The chemical problem at this site on Immunity protein 70, from Lachnospiraceae, is a crowd of negative charge. Aspartates and glutamates line a helical stretch and the loop after it, with scattered hydrophobic side chains between them. A binder has to bury this surface while compensating carboxylates for the water they lose.

Target sequence, possibly a single domain of the protein: MELYLAKTLDGMKKYGPIYDLSMEPAERVESYQFGFEENEWLLDNVIDGINAECDTLLDDGDYDFISADKCKALKDYLKKMDKSMIPSEYHEVIQKLIEFSDKAIEYGTGMAIDL

Starting antibody Fv, heavy and light variable domains: VH: QVQLQQSGAELVKPGASVKLSCKASGYRADKLAIYWVKQRPGQGLEWIGEISLYYGKTNFNEKFKSKATLTVDKSSSTAYMQLSSLTSEDSAVYYCTRGRSSFYWGQGTLVTVSA VL: DIQMTQSPASLSVSVGETVTITCRASENILYSLAWYQQKQGKSPQLLVYAKNKLYDGVPSRFSGSGSGTQYSLKINSLQSEDFGSYYCQHSLKRRLTFGGGTKLEIK

Co-folded model of the target and the binder:
Amino acid sequence: MELYLAKTLDGMKKYGPIYDLSMEPAERVESYQFGFEENEWLLDNVIDGINAECDTLLDDGDYDFISADKCKALKDYLKKMDKSMIPSEYHEVIQKLIEFSDKAIEYGTGMAIDL
Amino acid sequence: QVQLQQSGAELVKPGASVKLSCKASGYRADKLAIYWVKQRPGQGLEWIGEISLYYGKTNFNEKFKSKATLTVDKSSSTAYMQLSSLTSEDSAVYYCTRGRSSFYWGQGTLVTVSA
Amino acid sequence: DIQMTQSPASLSVSVGETVTITCRASENILYSLAWYQQKQGKSPQLLVYAKNKLYDGVPSRFSGSGSGTQYSLKINSLQSEDFGSYYCQHSLKRRLTFGGGTKLEIK
């Protein structure tokens, strides 16, 4: 289970609006790996909001891409979450989602969530 | 995309057991979570439980925890549901679906429990 | 568990009419609401996920709305293919609960 951040989209395979970042080298794509417990917590608490705010279609075992123009909405959604309601073991994956959304905006690229 | 193919109709006697199958195929089929849903004739939909095809981890509706056993064959991406100690209340169509929003449904398996 | 109360249980309407089906949850379900259509003898089909997002291929005459504990599916200008049963569903806390259903019949 991973987050992917595209440093560039040049020469990447595209299926409709979706770039597949999962097979790209580290010089082109930054990744962050997370475990099963984090994945289940994201599914229970975060993913439906991402689908609503970013027009993604994510569920158990899905992959979707979030373009730079949607990463503002992603960041805003995540920052509205009540941080006191986020268990400390999930702070890192939330911070990585925010970090990748910021970098995707900066690069003019996008990020992916692989559940 | 994704297809869920279910096993054929079952005619069984009270007190027996039956094992239903749901084979996932297509994009990322080995990573899916399979959800099982019961529908009695003329009735609504009722969630039974879920199983991860990759991890084999289960989550149950407490109502069905003693009735249903969920297993997987990882090499064939097939989920199984065994229903035990069958009564007339178990006569229903049983669906498998993928994901919490159930984007894809199997065709359903009719189970008829008849003396 | 979170209770889902769906209304009406049945509705008799004519082609071209506009319908609203409602679901009330016993507690806040945030974004975790979906709507399904089931035609006689067929599997359910997803219409709406994440409370108001239309699934691919669903006609724009369908729309989902709501927040907190109150949610609605609206069908504008009914077509003959829209008759059947409709279900809401929540998925909060790794649990799935369906509403009791709404049978939409031709008048």
């Amino acid at each position: 289970m991973e987050l992917y951040l595209a440093k560039t989209l040049d020469g990447m395979k595209k299926y409709g609006p979706i770039y597949d970042l999962s097979m790209e080298p580290a010089e082109r794509v930054e990744s962050y790996q997370f475990g099963f417990e984090e994945n289940e917590w994201l599914l229970d608490n975060v993913i439906d909001g991402i689908n609503a705010e970013c027009d993604t279609l994510l569920d158990d075992g899905d992959y979707d891409f979030i373009s730079a123009d949607k990463c503002k909405a992603l960041k805003d959604y995540l920052k509205k979450m009540d941080k006191s309601m986020i268990p400390s073991e999930y702070h890192e994956v939330i911070q990585k989602l925010i970090e990748f959304s910021d970098k995707a905006i900066e690069y003019g690229t996008g990020m992916a969530i692989d559940l | 995309q994704v297809q869920l193919q279910q096993s054929g109709a079952e005619l069984v006697k009270p007190g027996a057991s039956v094992k239903l199958s749901c084979k996932a195929s297509g994009y990322r089929a080995d990573k899916l979570a399979i959800y099982w849903v019961k529908q009695r004739p003329g009735q609504g939909l009722e969630w039974i439980g879920e199983i991860s095809l990759y991890y084999g981890k289960t989550n149950f509706n407490e109502k069905f925890k003693s009735k249903a056993t969920l297993t997987v064959d990882k090499s064939s991406s097939t989920a199984y549901m065994q229903l035990s100690s069958l009564t007339s209340e178990d006569s229903a169509v049983y669906y498998c679906t993928r994901g919490r929003s159930s984007f894809y449904w199997g065709q359903g398996t009719l189970v008829t429990v008849s003396a | 568990d979170i209770q889902m109360t769906q209304s009406p249980a049945s509705l008799s309407v004519s082609v071209g009419e506009t319908v609203t089906i409602t679901c009330r949850a016993s507690e806040n379900i945030l974004y975790s609401l979906a709507w399904y259509q089931q035609k006689q003898g067929k599997s359910p089909q997803l219409l709406v996920y994440a409370k108001n997002k239309l699934y691919d291929g669903v006609p724009s005459r369908f729309s989902g709305s709501g927040s907190g504990t109150q949610y609605s599916l609206k069908i504008n200008s009914l077509q003959s293919e829209d008759f059947g049963s409709y279900y809401c569903q929540h998925s909060l806390k790794r649990r799935l609960t369906f509403g009791g259903g709404t049978k939409l019949e031709i008048k």

Numbering runs sequentially along each chain rather than by an antibody scheme. All structures and mutation effects here are inferred from computed models, and none is measured.

## Candidate 1

Consider light-chain A50F with R94S, a pair predicted to worsen binding greatly. In the starting design, Ala50 in CDR-L2 rests on target Ala52, and Arg94 in CDR-L3 forms salt bridges with target Glu40, Asp44 and Asp60. The candidate has no reliable modelled pose, so crowding by phenylalanine and loss of charge remain inseparable possibilities.

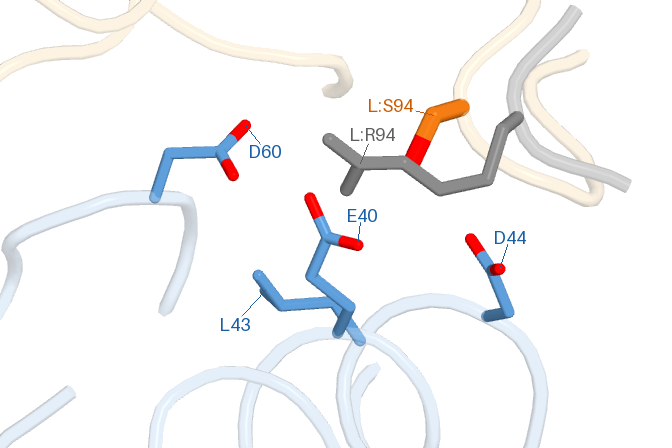
Light-chain R94S laid onto the earlier pose near target Glu40, Asp44 and Asp60, with the old side chain gray, the new one orange and target residues blue. These views use one predicted model apiece and draw its polar contacts as dashes; the description keeps to bonds found in a majority of the models.

## Candidate 2

As long as heavy-chain A33E and K57N are included, the binder is expected to track the running best closely. Glu33 in CDR-H1 touches target Asp60 as alanine does, but brings a like charge. Asn57 in CDR-H2 gives up lysine's packing on target Phe36 and salt bridge to Glu40. New contacts from heavy-chain Tyr27 to target Tyr15 and Asp20 may compensate. The starting design stays.

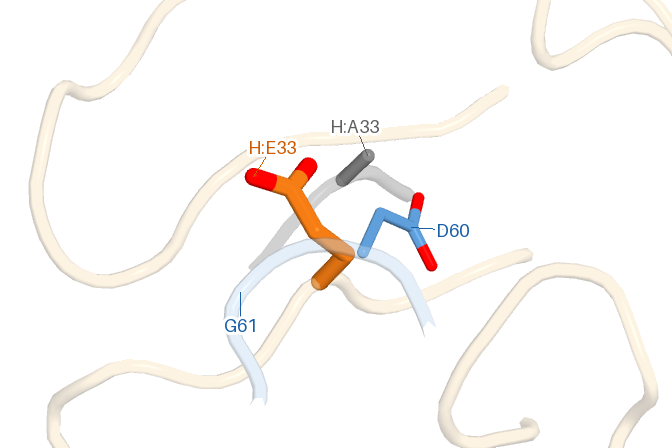
Heavy-chain A33E beside target Asp60 and Gly61.

## Candidate 3

Light-chain S32Y may render the binder less potent than the running best, the model predicts. Ser32 in CDR-L1 hydrogen-bonds to target Asp48. Tyrosine packs on that aspartate instead and bonds to the target backbone from Leu43 to Val46. These additions apparently do not repay losing a small donor at the carboxylate.

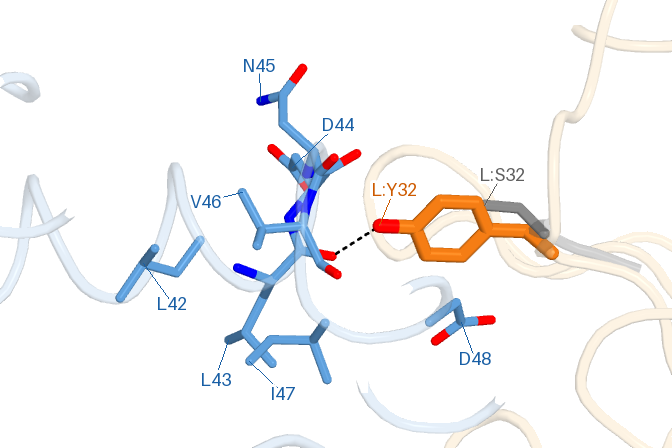
Light-chain S32Y with target residues Leu42 through Asp48.

## Candidate 4

The binder is altered by light-chain N52S and R94K. Its predicted grip on the target is thereby tightened. Position 52 in CDR-L2 makes no stable contact either way. Lys94 keeps the salt bridge to target Glu40 but drops those to Asp44 and Asp60, while heavy-chain Tyr27 gains packing on target Tyr15. The contacts do not clearly explain the gain, and neither mutation can be credited alone. Both carry forward.

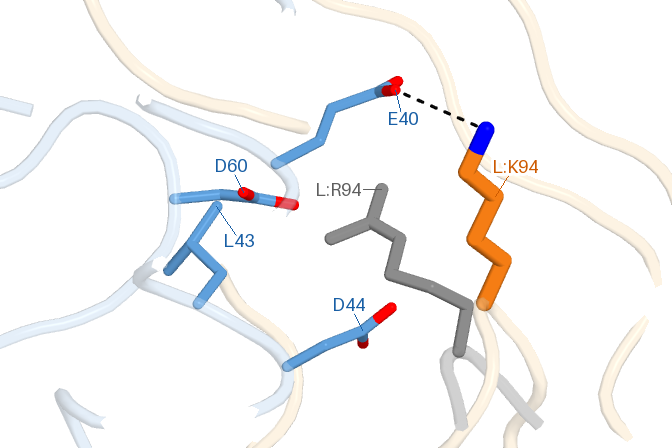
Light-chain R94K near target Glu40, Asp44 and Asp60.

## Candidate 5

Entry for the light-chain K53P variant. Predicted verdict: a severely impaired binder. Lys53 in CDR-L2 lies against target Ala52 and Asp55, forming a salt bridge with the latter. With proline, no dependable pose emerges. Proline removes the charge and constrains the backbone, and either could be responsible.

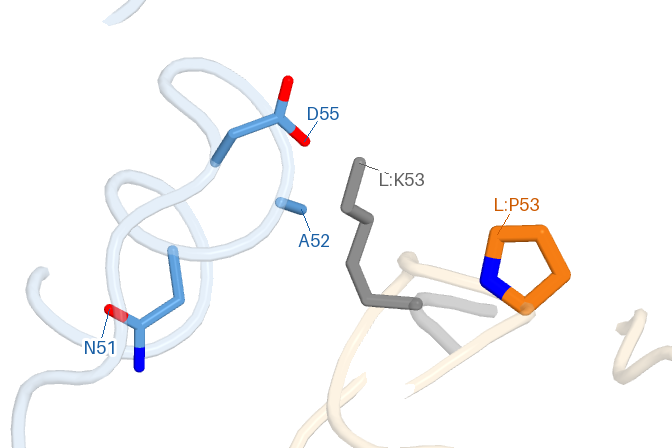
Light-chain K53P laid onto the earlier pose near target Asn51, Ala52 and Asp55.

## Candidate 6

Scoring of heavy-chain G99R places its predicted binding below the running best. Gly99 in CDR-H3 only grazes target Asp59. Arginine forms a salt bridge there and bonds to the target's Leu58 backbone, but heavy-chain Ala33 and Tyr35 lose contact with target Asp60, and Tyr27 leaves target Tyr15. Even a complementary charge seems costly when its bulk displaces neighbours.

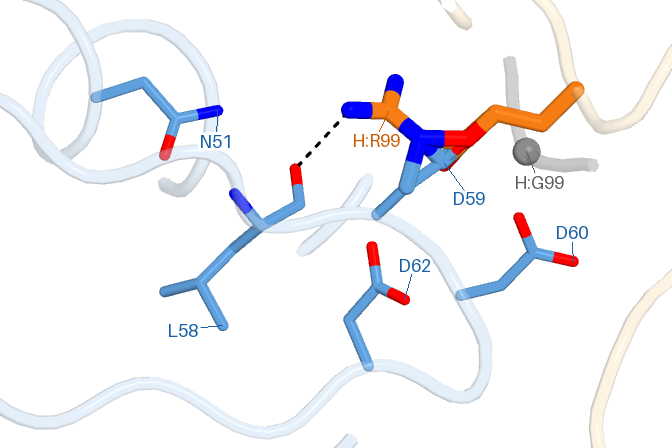
Heavy-chain G99R with target Leu58, Asp59 and Asp60.

## Candidate 7

Consider heavy-chain R100H, which is predicted to worsen binding sharply. Arg100 in CDR-H3 forms a salt bridge with target Asp48 and hydrogen-bonds to the Leu43 backbone. Histidine still packs on target Leu43 and Asp59 and hydrogen-bonds to Asp48 and Asp59, but it is shorter and mostly neutral. Heavy-chain Tyr35 also loses its bond to target Asp60. This acidic patch probably needs arginine's charge and reach.

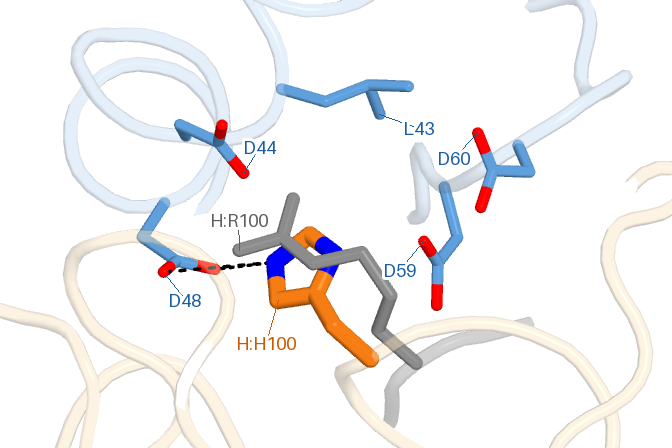
Heavy-chain R100H among target Leu43, Asp48, Asp59 and Asp60.

## Candidate 8

As long as heavy-chain R28Y is included, the binder is expected to underperform the running best. Arg28 in CDR-H1 packs on target Tyr63 and pairs with Asp114. Tyrosine preserves the packing without the salt bridge, which suggests that the charge is what it fails to replace.

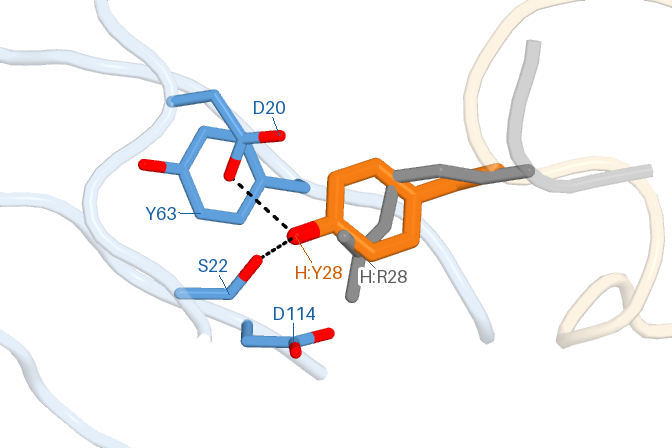
Heavy-chain R28Y near target Tyr63 and Asp114.

## Candidate 9

Heavy-chain F103L may leave the binder about as potent as the running best, by prediction. Phe103 in CDR-H3 covers target Leu57 and Asp59, whereas leucine just brushes Leu57. Other contacts shuffle, including a new salt bridge from heavy-chain Lys57 to target Glu37. The ring appears dispensable, though without a gain Phe103 stays.

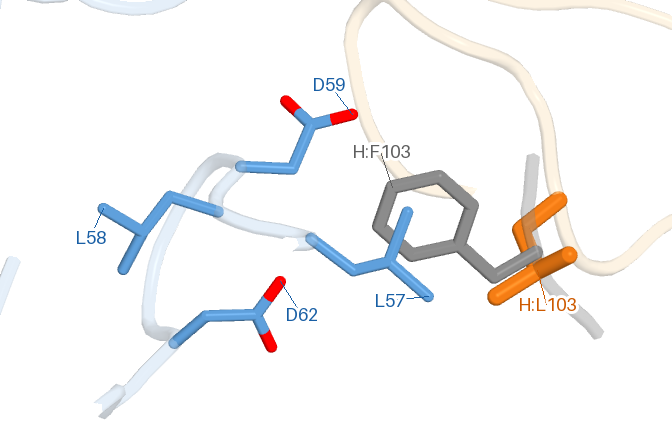
Heavy-chain F103L beside target Leu57 and Asp59.

## Candidate 10

The binder is altered by heavy-chain Y35F and light-chain L92W. Its modelled grip is thereby greatly loosened. Phe35 in CDR-H1 cannot make tyrosine's hydrogen bond to target Asp60. Trp92 in CDR-L3 skims target Asp44 and Asn45, adding little to leucine's faint touch on Asp44. The pose shifts, and heavy-chain Arg100 loses its salt bridge to target Asp48. This pair alone cannot apportion the blame.

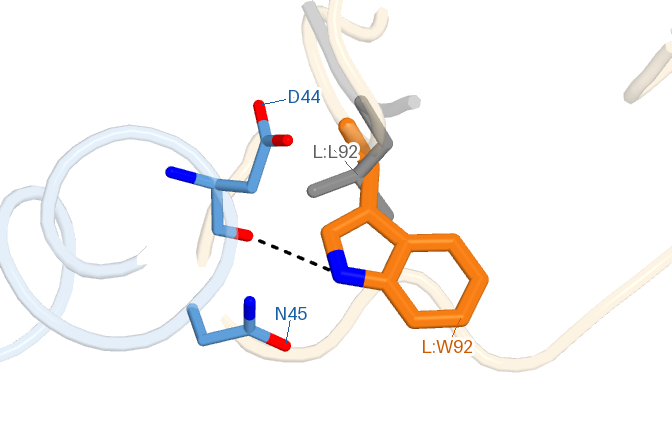
Light-chain L92W near target Asp44 and Asn45.

## Candidate 11

Entry for the heavy-chain A33I variant. Predicted verdict: an improved binder. Isoleucine packs on target Asp60 as alanine does, and heavy-chain Arg100 trades its salt bridge to target Asp48 for bridges to Asp44 and Asp60. A larger, uncharged side chain plausibly fits the loop more snugly, whereas the earlier glutamate brought repulsion along with its size. Ile33 carries forward.

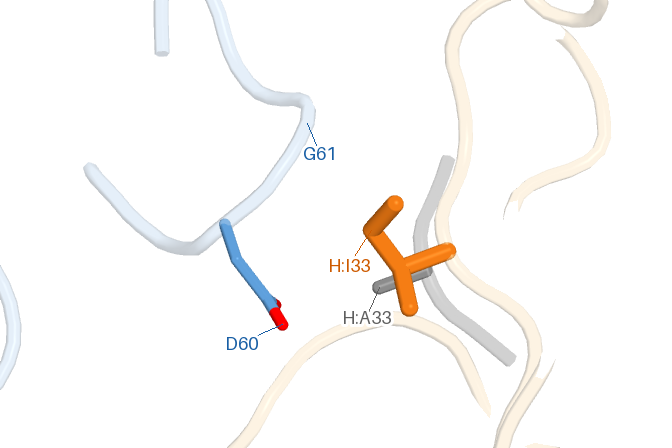
Heavy-chain A33I against target Asp60 and Gly61.

## Candidate 12

Scoring of heavy-chain S101L places its predicted binding above the running best. This CDR-H3 position keeps its backbone hydrogen bond to target Asp59, and leucine adds packing on the same residue. Heavy-chain Arg100 switches its salt bridges to target Asp48 and Asp59, and light-chain Tyr31 bonds to target Glu53. Nonpolar cover beside satisfied charges may account for the gain. Leu101 carries forward.

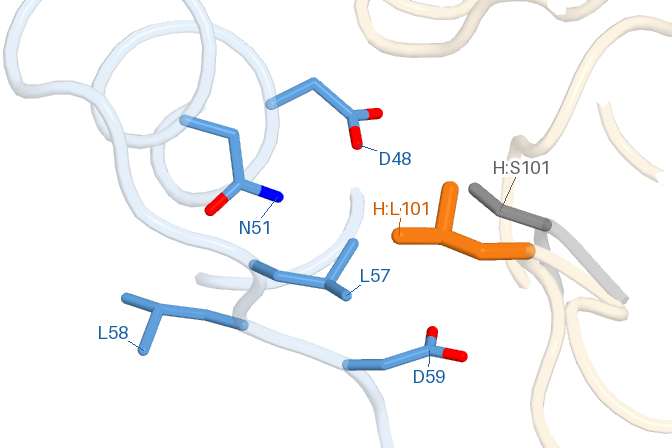
Heavy-chain S101L near target Asp48, Leu57 and Asp59.

## Candidate 13

Consider heavy-chain Y55F, which is predicted to leave binding essentially alone. Tyr55 in CDR-H2 packs on target Phe36, and phenylalanine does likewise while also reaching Met1. The hydroxyl seems to add little at this hydrophobic patch. The running best keeps tyrosine.

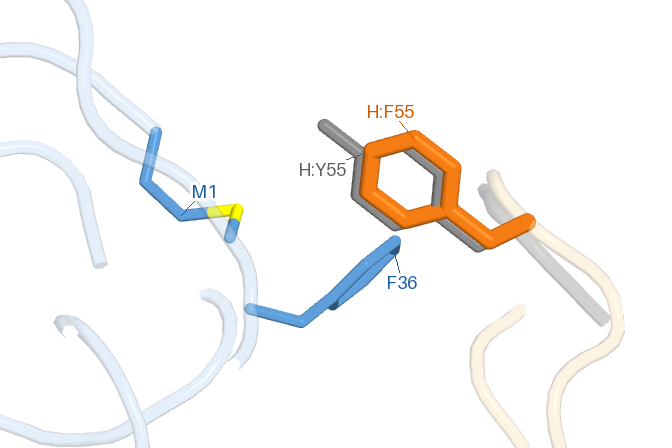
Heavy-chain Y55F with target Met1 and Phe36.

## Candidate 14

As long as heavy-chain I33A is included, the binder is expected to fall far short of the running best. Ile33 now packs on target Asp60 and Gly61, while alanine scarcely reaches Asp60. Heavy-chain Glu50 ends up near that like charge, and packing is lost between heavy-chain Arg100 and target Leu43 and between light-chain Leu92 and target Asp44. The reversion suggests that isoleucine also steadies surrounding contacts, so it stays.

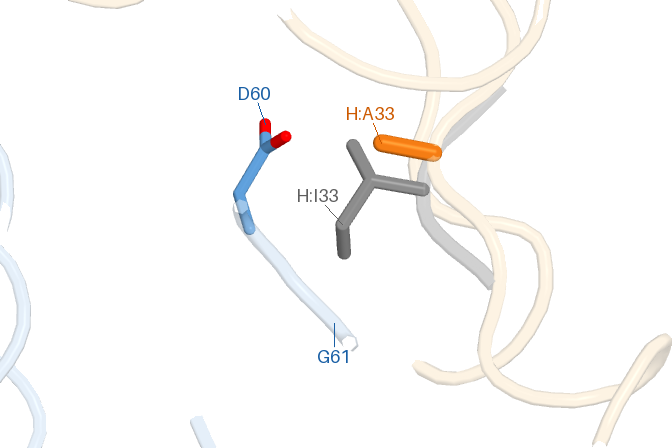
Heavy-chain I33A beside target Asp60 and Gly61.

## Candidate 15

Light-chain S91H may leave the binder's predicted potency about equal to that of the running best. Ser91 in CDR-L3 is in marginal contact with target Asp48, and histidine forms a hydrogen bond to it. That carboxylate already has heavy-chain Arg100 and light-chain Ser32 as partners, so another may be redundant. Serine stays.

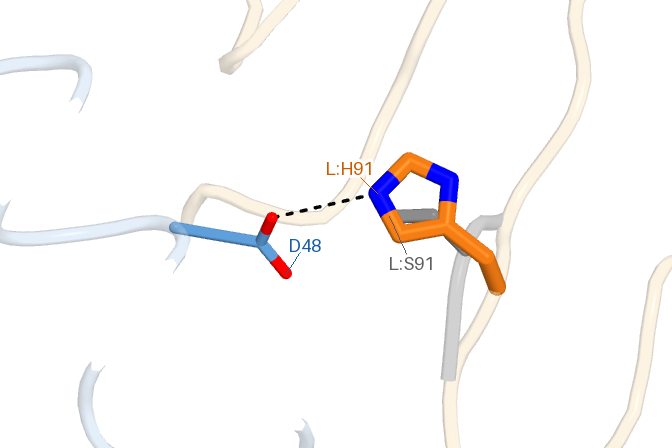
Light-chain S91H near target Asp48.

## Candidate 16

The binder is altered by heavy-chain Y35F alone. Its computed grip is thereby loosened drastically. Tyr35 hydrogen-bonds to and packs on target Asp60, whereas phenylalanine holds no lasting contact. Heavy-chain Arg100 also loses its packing and backbone bond to that aspartate. Only a hydroxyl is removed, so it likely anchors this region, and its absence could suffice to explain candidate 10.

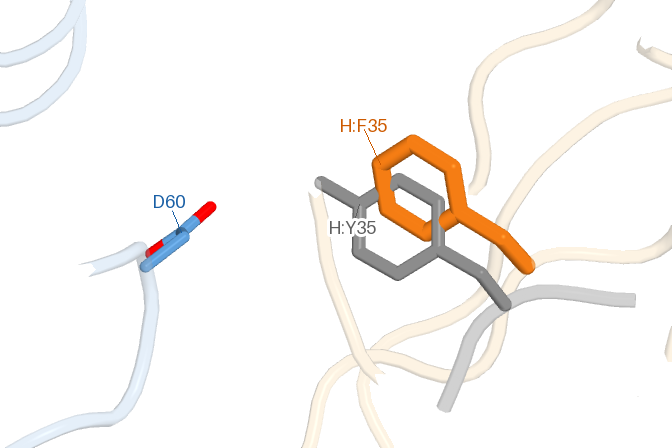
Heavy-chain Y35F beside target Asp60.

## Candidate 17

Entry for the heavy-chain L32S variant. Predicted verdict: an equivalent binder. Leu32 in CDR-H1 only brushes target Gly61 and Asp62, and serine brushes Gly61 alone. Heavy-chain Arg28 gains a hydrogen bond to target Ser22, without evident benefit. With so little contact, the position seems tolerant, and leucine stays.

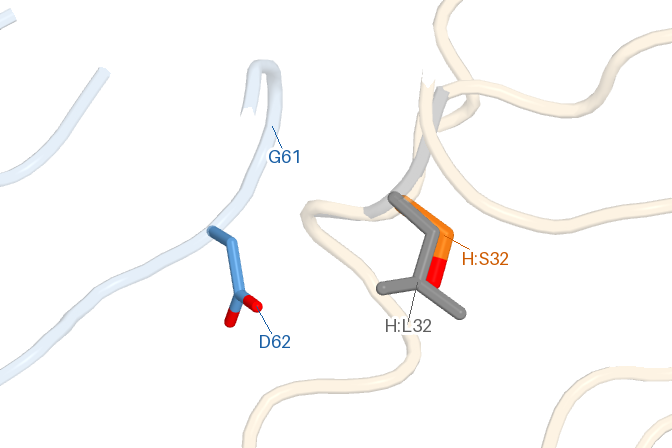
Heavy-chain L32S near target Gly61 and Asp62.

## What the predictions favor

The overall best is candidate 12, carrying heavy-chain A33I and S101L with light-chain N52S and R94K. It is predicted to bind far better than the starting design, with a confidently modelled interface.

Final sequence: VH: QVQLQQSGAELVKPGASVKLSCKASGYRADKLIIYWVKQRPGQGLEWIGEISLYYGKTNFNEKFKSKATLTVDKSSSTAYMQLSSLTSEDSAVYYCTRGRLSFYWGQGTLVTVSA VL: DIQMTQSPASLSVSVGETVTITCRASENILYSLAWYQQKQGKSPQLLVYAKSKLYDGVPSRFSGSGSGTQYSLKINSLQSEDFGSYYCQHSLKKRLTFGGGTKLEIK

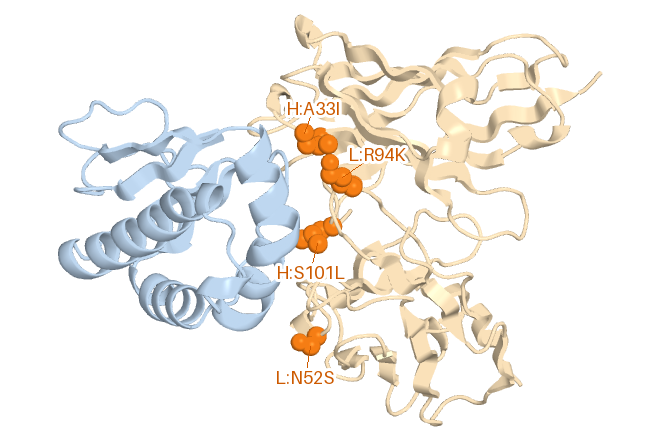
The final complex, with the target pale blue, the binder pale orange and side chains that differ from the start as orange spheres.

The predictions favor a close fit around the target's Asp59 and Asp60 loop. On the heavy chain, that means a hydroxyl donor from Tyr35, hydrophobic bulk from Ile33 and Leu101, and Arg100 bridging Asp48 and Asp59. Light-chain Ser32 suits Asp48 as a small donor.

Positive side chains are favored where they reach other carboxylates: heavy-chain Arg28 at target Asp114, and probably light-chain Lys53 at Asp55 and Lys94 at Glu40. Heavy-chain Arg98 pairs with target Asp62, and light-chain Tyr31, Tyr49 and Tyr55 cover the target around Ala52 and Leu57, though none of these is varied. Heavy-chain positions 32, 55 and 103 and light-chain position 91 tolerate the substitutions tried.

The models argue against removing the heavy-chain Tyr35 hydroxyl, shrinking Ile33, or neutralizing Arg28 or Arg100. They also disfavor proline at light-chain 53 and large side chains at heavy-chain 99 or light-chain 32, where new contacts come at the expense of existing ones.